Q: What is the target, and where does the binder sit?

A: It is a leucine-rich repeat domain-containing protein from Leptospira noguchii, possibly just one domain of it. The binder, an antibody Fv, covers helices, strands and loops toward the C-terminal end. All structures here are modelled, so every binding effect is a prediction, not a measurement.

Q: Here is the target: MSFKKFSARNCMLKSIDKGIGKLTQCEILDLSNNEIEALPEEMIYMKSLKELRIQKNRITYFPEFLQDMTSLELIEVGENPIPKENWCKT

And the starting binder: VH: EVQLVQSGAEVKKPGESLRISCKGSGYDFTSYYMTWVRQMPGKGLEWMGRIRPAKSLTNYSPSFQGHVTISADKSISTAYLQWSSLKASDTAMYYCARMMGFPLLAFDYWGQGTLVTVSS VL: DIQMTQSPSSLSASVGDRVTITCRASQSVSSYLNWYQQKPGKAPKLLIYAADSLESGVPSRFSGSGSGTDFTLTISSLQPEDFATYYCQQTLFLKKLTFGQGTKVEIK

The predicted pose of the binder on its target:
Amino acid sequence: MSFKKFSARNCMLKSIDKGIGKLTQCEILDLSNNEIEALPEEMIYMKSLKELRIQKNRITYFPEFLQDMTSLELIEVGENPIPKENWCKT
Amino acid sequence: EVQLVQSGAEVKKPGESLRISCKGSGYDFTSYYMTWVRQMPGKGLEWMGRIRPAKSLTNYSPSFQGHVTISADKSISTAYLQWSSLKASDTAMYYCARMMGFPLLAFDYWGQGTLVTVSS
Amino acid sequence: DIQMTQSPSSLSASVGDRVTITCRASQSVSSYLNWYQQKPGKAPKLLIYAADSLESGVPSRFSGSGSGTDFTLTISSLQPEDFATYYCQQTLFLKKLTFGQGTKVEIK
């Protein structure tokens, strides 16, 4: 089965399994309202990813690989503990 | 201090090619996006596209996809906007701007603009 | 497709007036909205990012508010140097980065 949309909202997740990178046909990833602290580098392999929703988590910085994902059309990241000086500075 | 210095004004005829430049200084050129914005005479601002110079990764606004080329030479901290065949409708002011990365994408420093005039 | 509509398109005000400019998105942009100032013959300048965060070096008389579809830029006491055109810009839709049409502020 092709997973064009993957959603695990409100699941108390603390981490994202590295296997997420195998979802190469996934276009929408919604992991909002969890306890996630980091995004795995393997997400760079999600070449079809258009929409990423990770609001309401515990992320403190954006990893540089996210800036290289040119397929992205929307990123929602609100309500994470990202220091203001780290917003948009890679 | 951060500075973006653009190449000088251009007067061209329809069908000619053109490349204009934007040189960044006072910051790590490869750590930020560079973006281009068009302002037609008496009109508002239009986002054209962006480049991440470290890996030459580009995204274009749908309105400009296939109509312009954005590129960069990171060895000289310079971004480019290029047309293969200018039209009279390309007459406008063109700004480069430094763009913060995700999530804010704010254009925090701007070049002085390059006026491009395309007329017979 | 996402449209950004500013109101009014132009206004005249006196020095010292409170000036309010609105920006409406055709669909929610959450808080991903920036404001720019452009003086005649000059490049734009960033004023506000993330709806309400004041850029460094911008006078405190400027403030931003709103979320979702309705946003406001306020100048609490208009100064002579504030004659300009003001633009909002949404940044949620990463391949659009749409500007509003602009609001021109003139002195009465």

With each chain numbered sequentially, take heavy-chain P103M, in CDR-H3. The proline rests against target F62, V77 and W87. In your opinion, is binding poorer, stronger or comparable?

A: Far poorer, by prediction, so the start remains the running best. Methionine keeps target F62 and V77 but loses W87, which may be the cost in this version of the loop.

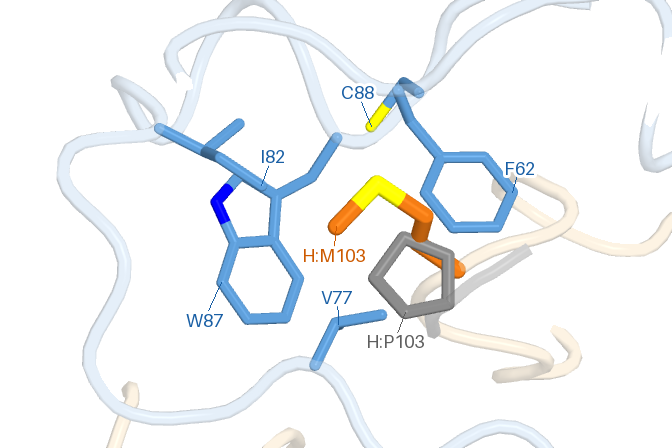
Heavy-chain P103M by target F62, V77 and W87, with the old side chain gray, the new one orange and target residues blue. In every panel, a dashed line is a polar contact in that particular model; the description keeps to bonds found in a majority of the models.

Q: Heavy-chain F102 touches target L66, Q67 and I75, and its backbone hydrogen-bonds to Q67. Should F102L count as a gain or a loss?

A: A predicted gain, and it becomes the running best. Leucine keeps that bond and trades target I75 for F62. A smaller, still hydrophobic side chain may settle more easily here.

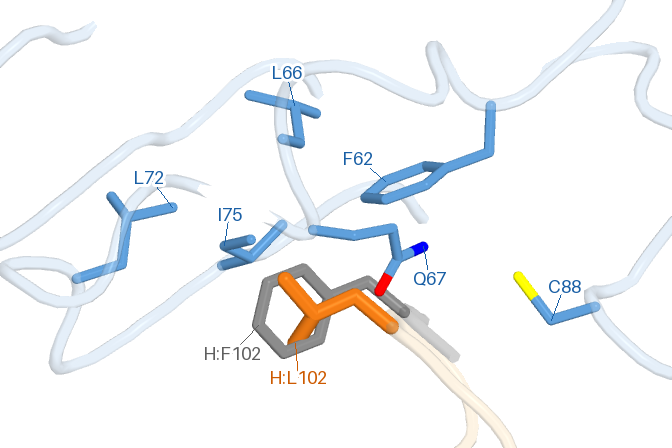
Heavy-chain F102L among target F62, L66, Q67 and I75.

Q: Heavy-chain Y33 hydrogen-bonds to the backbone and side chain of target Q67, and light-chain S30 to target E76. Does Y33S with S30T cost us anything?

A: Yes, a great deal of predicted binding. Both new residues only graze their partners, and heavy-chain L102 lets go of target Q67. Serine is probably too short to replace tyrosine, though either mutation could contribute.

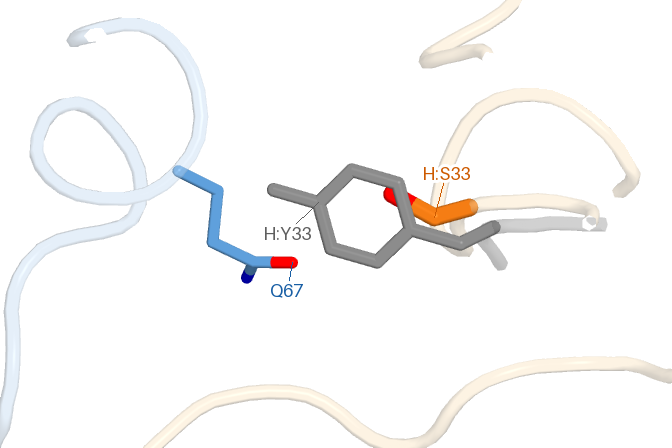
Heavy-chain Y33S beside target Q67.

Q: Heavy-chain L104 leans on target W87. After L104H, plus light-chain S30T beside target E76, is binding more or less avid?

A: Less avid, the models suggest. Histidine still meets W87, and threonine now keeps the E76 bond. Those contacts don't explain the drop; perhaps a polar ring suits the tryptophan less than leucine does.

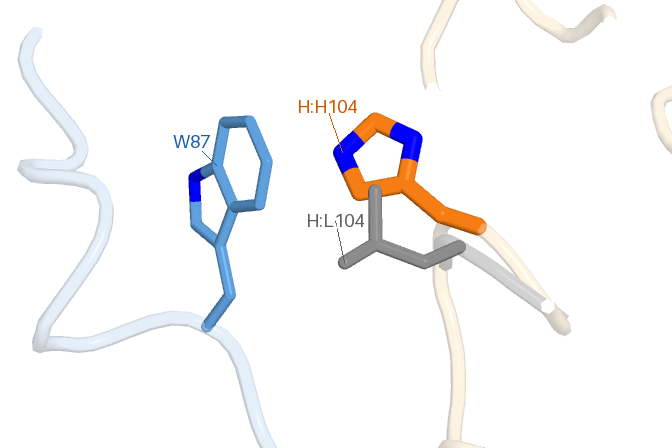
Heavy-chain L104H beside target W87.

Q: Heavy-chain G101 skims target Q67 and C88, while light-chain L94 lies along target L72 through I75. Does G101D with L94M retain, exceed or fall short of the running best's binding?

A: It is predicted to fall far short. Methionine preserves the leucine's contacts. Aspartate touches target Q67 and K89 but sits near E64, so repulsion between negative charges is a plausible cause.

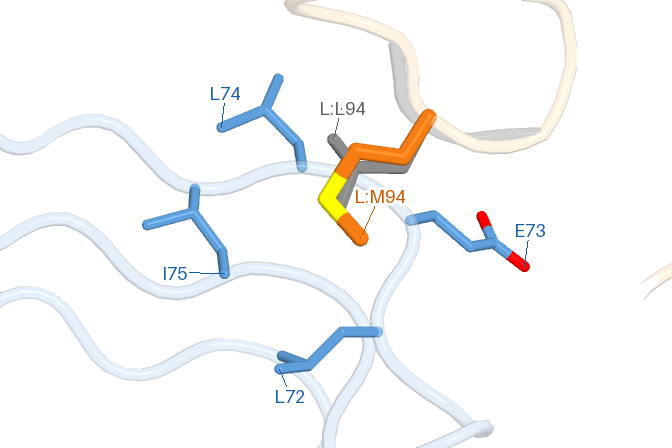
Light-chain L94M along target L72, E73, L74 and I75.

Q: Heavy-chain P103F replaces the proline against target F62, V77 and W87, and light-chain F93Y alters a ring on target L74. Does the pair compromise binding or help it?

A: It compromises modelled binding severely. Tyrosine stays on L74, while the new phenylalanine reaches target L66 and I75 and leaves W87. Heavy-chain L102 loses target F62 and its Q67 bond, which suggests crowding.

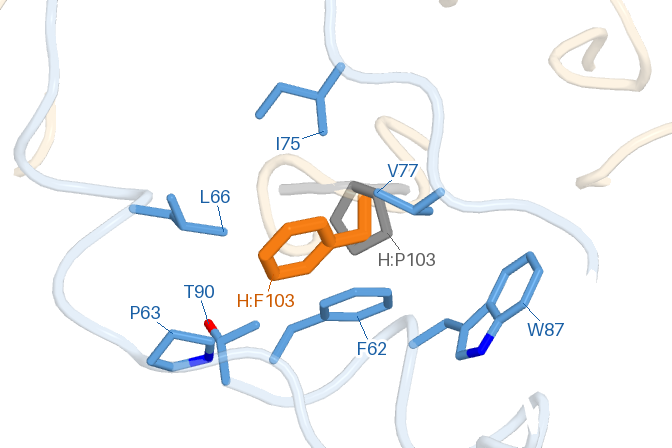
Heavy-chain P103F among target F62, L66, I75, V77 and W87.

Q: Heavy-chain L102 contacts target F62, L66 and Q67, and light-chain L92 contacts target L74. What would you tell a colleague about L102V with L92V?

A: To expect weaker binding. The light-chain valine keeps L74. The heavy-chain valine retains its backbone bond to Q67 but packs only against target I75, so it may be too short for the space.

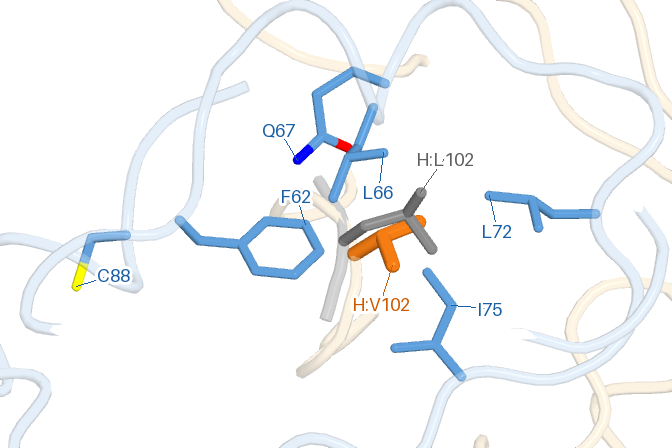
Heavy-chain L102V among target F62, L66, Q67 and I75.

Q: Heavy-chain Y33Q changes the tyrosine bonded to target Q67, and light-chain L92Y the leucine on target L74. Is this a gain-of-binding mutant?

A: No, it loses predicted binding. Glutamine holds the side chain of Q67 but not its backbone. The new tyrosine bonds to target E76, while light-chain Y32 loses its bonds to target E76 and G78. The new bond may merely displace an existing one.

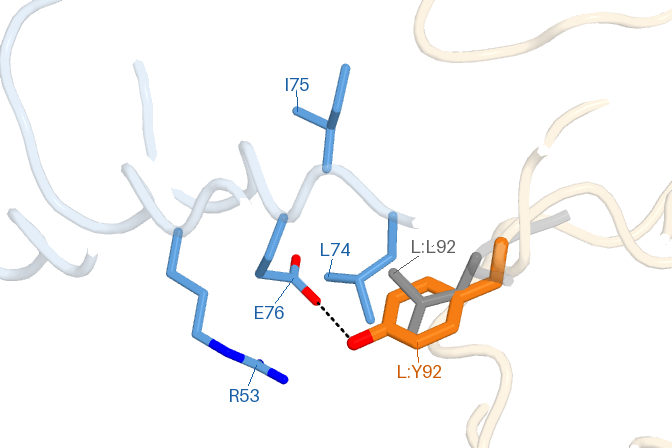
Light-chain L92Y near target R53, L74 and E76.

Q: With heavy-chain L102 in place, the neighbouring P103 still touches target F62, V77 and W87. Does P103M cost anything here?

A: No, computed binding holds about level, and the running best is unchanged. Methionine keeps those partners and adds target I82. Only heavy-chain residue 102 differs from the earlier P103M mutant, so leucine may leave room that phenylalanine does not.

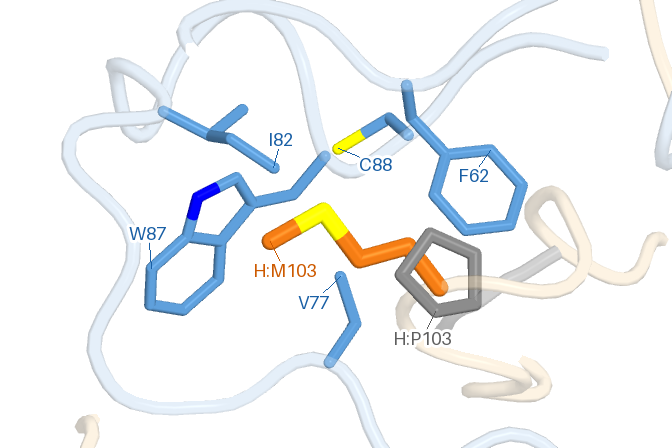
Heavy-chain P103M among target F62, V77, I82 and W87.

Q: Heavy-chain R52 touches target Q67 and forms a salt bridge with D68; heavy-chain L57 covers target D68 and T70. After R52K with L57T, is binding tighter or looser?

A: Looser, as modelled. Lysine hardly reaches either partner, and threonine keeps only T70. Positive charge alone may not replace arginine's reach, though the two mutations aren't separated.

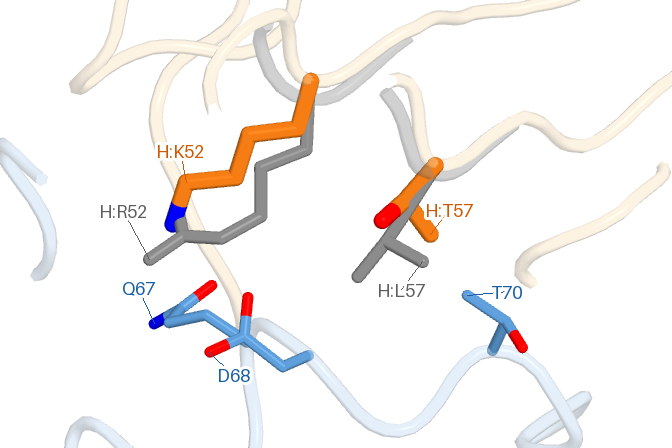
Heavy-chain R52K and L57T facing target Q67, D68 and T70.

Q: Heavy-chain Y33G removes the side chain bonded to target Q67, and light-chain F93Y changes the ring on target L74. Does this mutant match, exceed or trail the running best?

A: It trails in predicted binding. Glycine makes no lasting contact, while the new tyrosine keeps L74. The missing Q67 bonds seem the likelier cause.

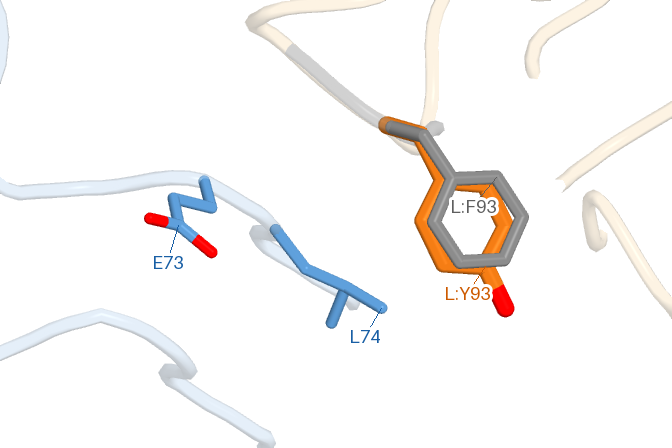
Light-chain F93Y beside target E73 and L74.

Q: Heavy-chain A54 has no stable partner, and light-chain L92 sits on target L74. Does A54K with L92F compromise binding?

A: No, it is a predicted improvement, and both mutations join the running best. Lysine forms a salt bridge with target E64, and phenylalanine spans target L74 and E76, although light-chain Y32 loses its bond to target G78. Charge pairing, broader packing or both could be responsible.

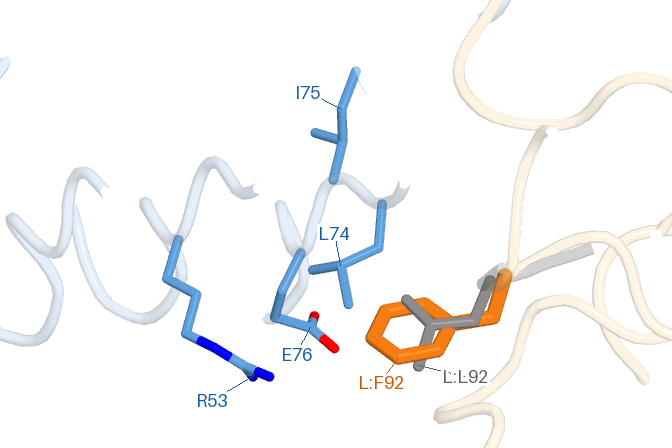
Light-chain L92F near target R53, L74 and E76.

Q: Now pair heavy-chain P103M, at the proline touching target F62, V77 and W87, with light-chain S53N, at a serine bonded to target K84. What is your view?

A: Predicted binding is far poorer. Methionine again adds target I82, and asparagine keeps K84 and touches W87. However, heavy-chain Y33 and L102 lose hydrogen bonds to target Q67, which may outweigh the added packing.

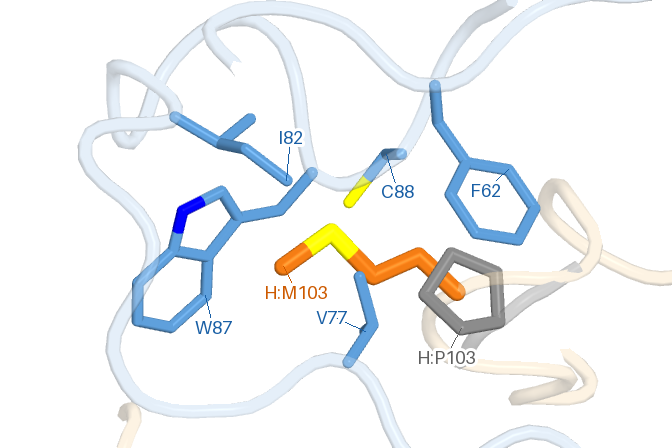
Heavy-chain P103M by target F62, V77, I82 and W87.

Q: Light-chain F93 touches target L74, and light-chain L94 runs along target L72 through I75, pairing backbones with E73. Does F93Y with L94V gain binding?

A: No, the prediction is roughly neutral, so neither is kept. Tyrosine stays on L74. Valine gives up L74 and I75 but preserves the backbone bond, which may matter more than side-chain length.

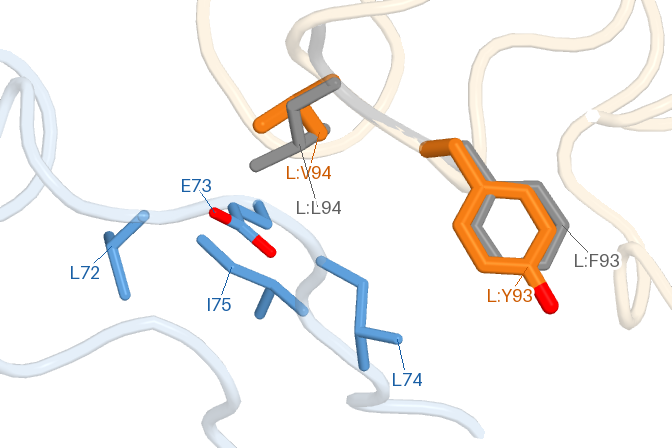
Light-chain L94V and F93Y along target L72, E73, L74 and I75.

Q: Heavy-chain Y33 bonds to and lies against target Q67, and heavy-chain K54 pairs with target E64. Is there a cost or a benefit to Y33Q with K54A?

A: A large predicted cost. Glutamine again misses the backbone of Q67, and alanine cannot make the salt bridge. Both losses probably contribute.

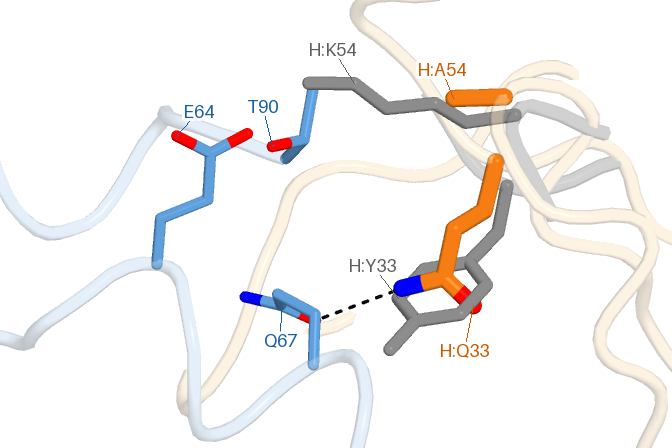
Heavy-chain Y33Q and K54A near target E64, Q67 and T90.

Q: Heavy-chain L57 covers target D68 and T70, and heavy-chain L102 now touches target F62, Q67 and I75. After L57N with L102W, is binding more or less avid?

A: Far less avid in the models. Asparagine loses D68. Tryptophan adds target L66 but forfeits the backbone bond to Q67, perhaps because its bulk shifts the loop. Neither mutation can be blamed alone.

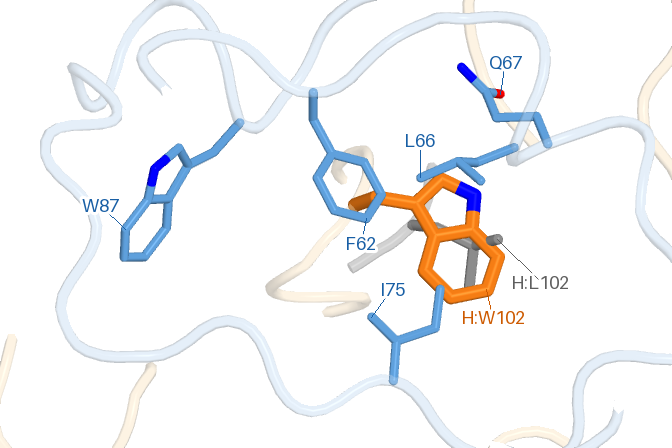
Heavy-chain L102W among target F62, L66, Q67 and I75.

Q: Heavy-chain P103 rests on target F62, V77 and W87, while heavy-chain F107 has no persistent target contact. Does P103M with F107M retain, exceed or fall short of the running best's binding?

A: It is predicted to exceed it, and both are kept. M103 adds target I82, and heavy-chain S31, Y32 and Y33 gain contacts around target K89 and T90, though light-chain S53 loses target K84. M107 stays off the target. Since the I82 contact also appears in mutants that don't improve, M107 may help indirectly by letting the loop settle, but no mutant isolates it.

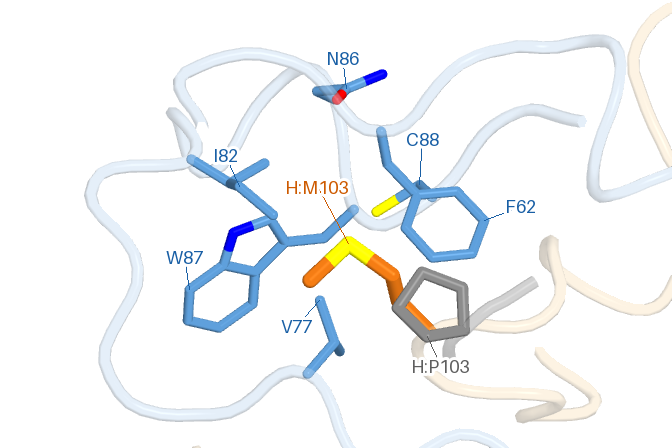
Heavy-chain P103M near target F62, V77, I82 and W87.

Q: Which design is best overall?

A: The one carrying heavy-chain A54K, F102L, P103M and F107M with light-chain L92F. It is predicted to bind far better than the start, with a confidently modelled interface.

Its sequence is: VH: EVQLVQSGAEVKKPGESLRISCKGSGYDFTSYYMTWVRQMPGKGLEWMGRIRPKKSLTNYSPSFQGHVTISADKSISTAYLQWSSLKASDTAMYYCARMMGLMLLAMDYWGQGTLVTVSS VL: DIQMTQSPSSLSASVGDRVTITCRASQSVSSYLNWYQQKPGKAPKLLIYAADSLESGVPSRFSGSGSGTDFTLTISSLQPEDFATYYCQQTFFLKKLTFGQGTKVEIK

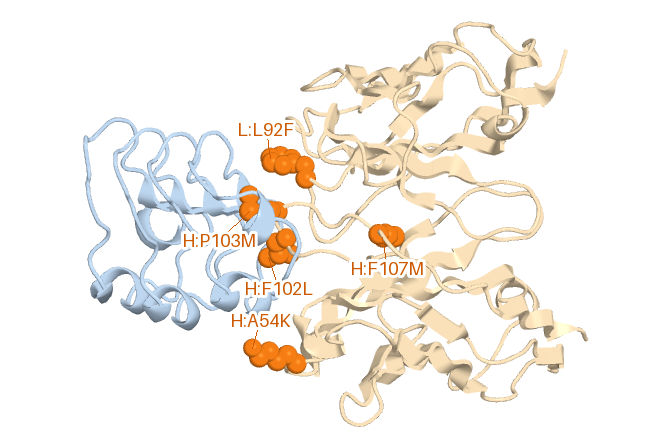
The whole final complex, with the target pale blue, the binder pale orange and side chains that differ from the start as orange spheres.

Q: What does this target want from a binder?

A: The predictions favor holding target Q67 through a tyrosine at heavy-chain 33 and the backbone of heavy-chain 102. The acidic target residues E64 and D68 suit positive partners, here heavy-chain R52, K54 and K55, with L57 packed alongside.

For the hydrophobic patch of target F62, I75, V77, I82 and W87, they favor leucine at heavy-chain 102 and 104. Between these goes proline or methionine, with methionine depending strongly on the rest of the design. Along the target's strand, they favor hydrophobic residues at light-chain 92 to 94, a backbone bond to target E73, and light-chain S30 and Y32 bonded to target E76.

The models disfavor shrinking heavy-chain 33, 52 or 57, and, in CDR-H3, aspartate at 101, valine or aromatics at 102, phenylalanine at 103 and histidine at 104. Most of these warnings come from paired mutations, so the share of each remains an inference.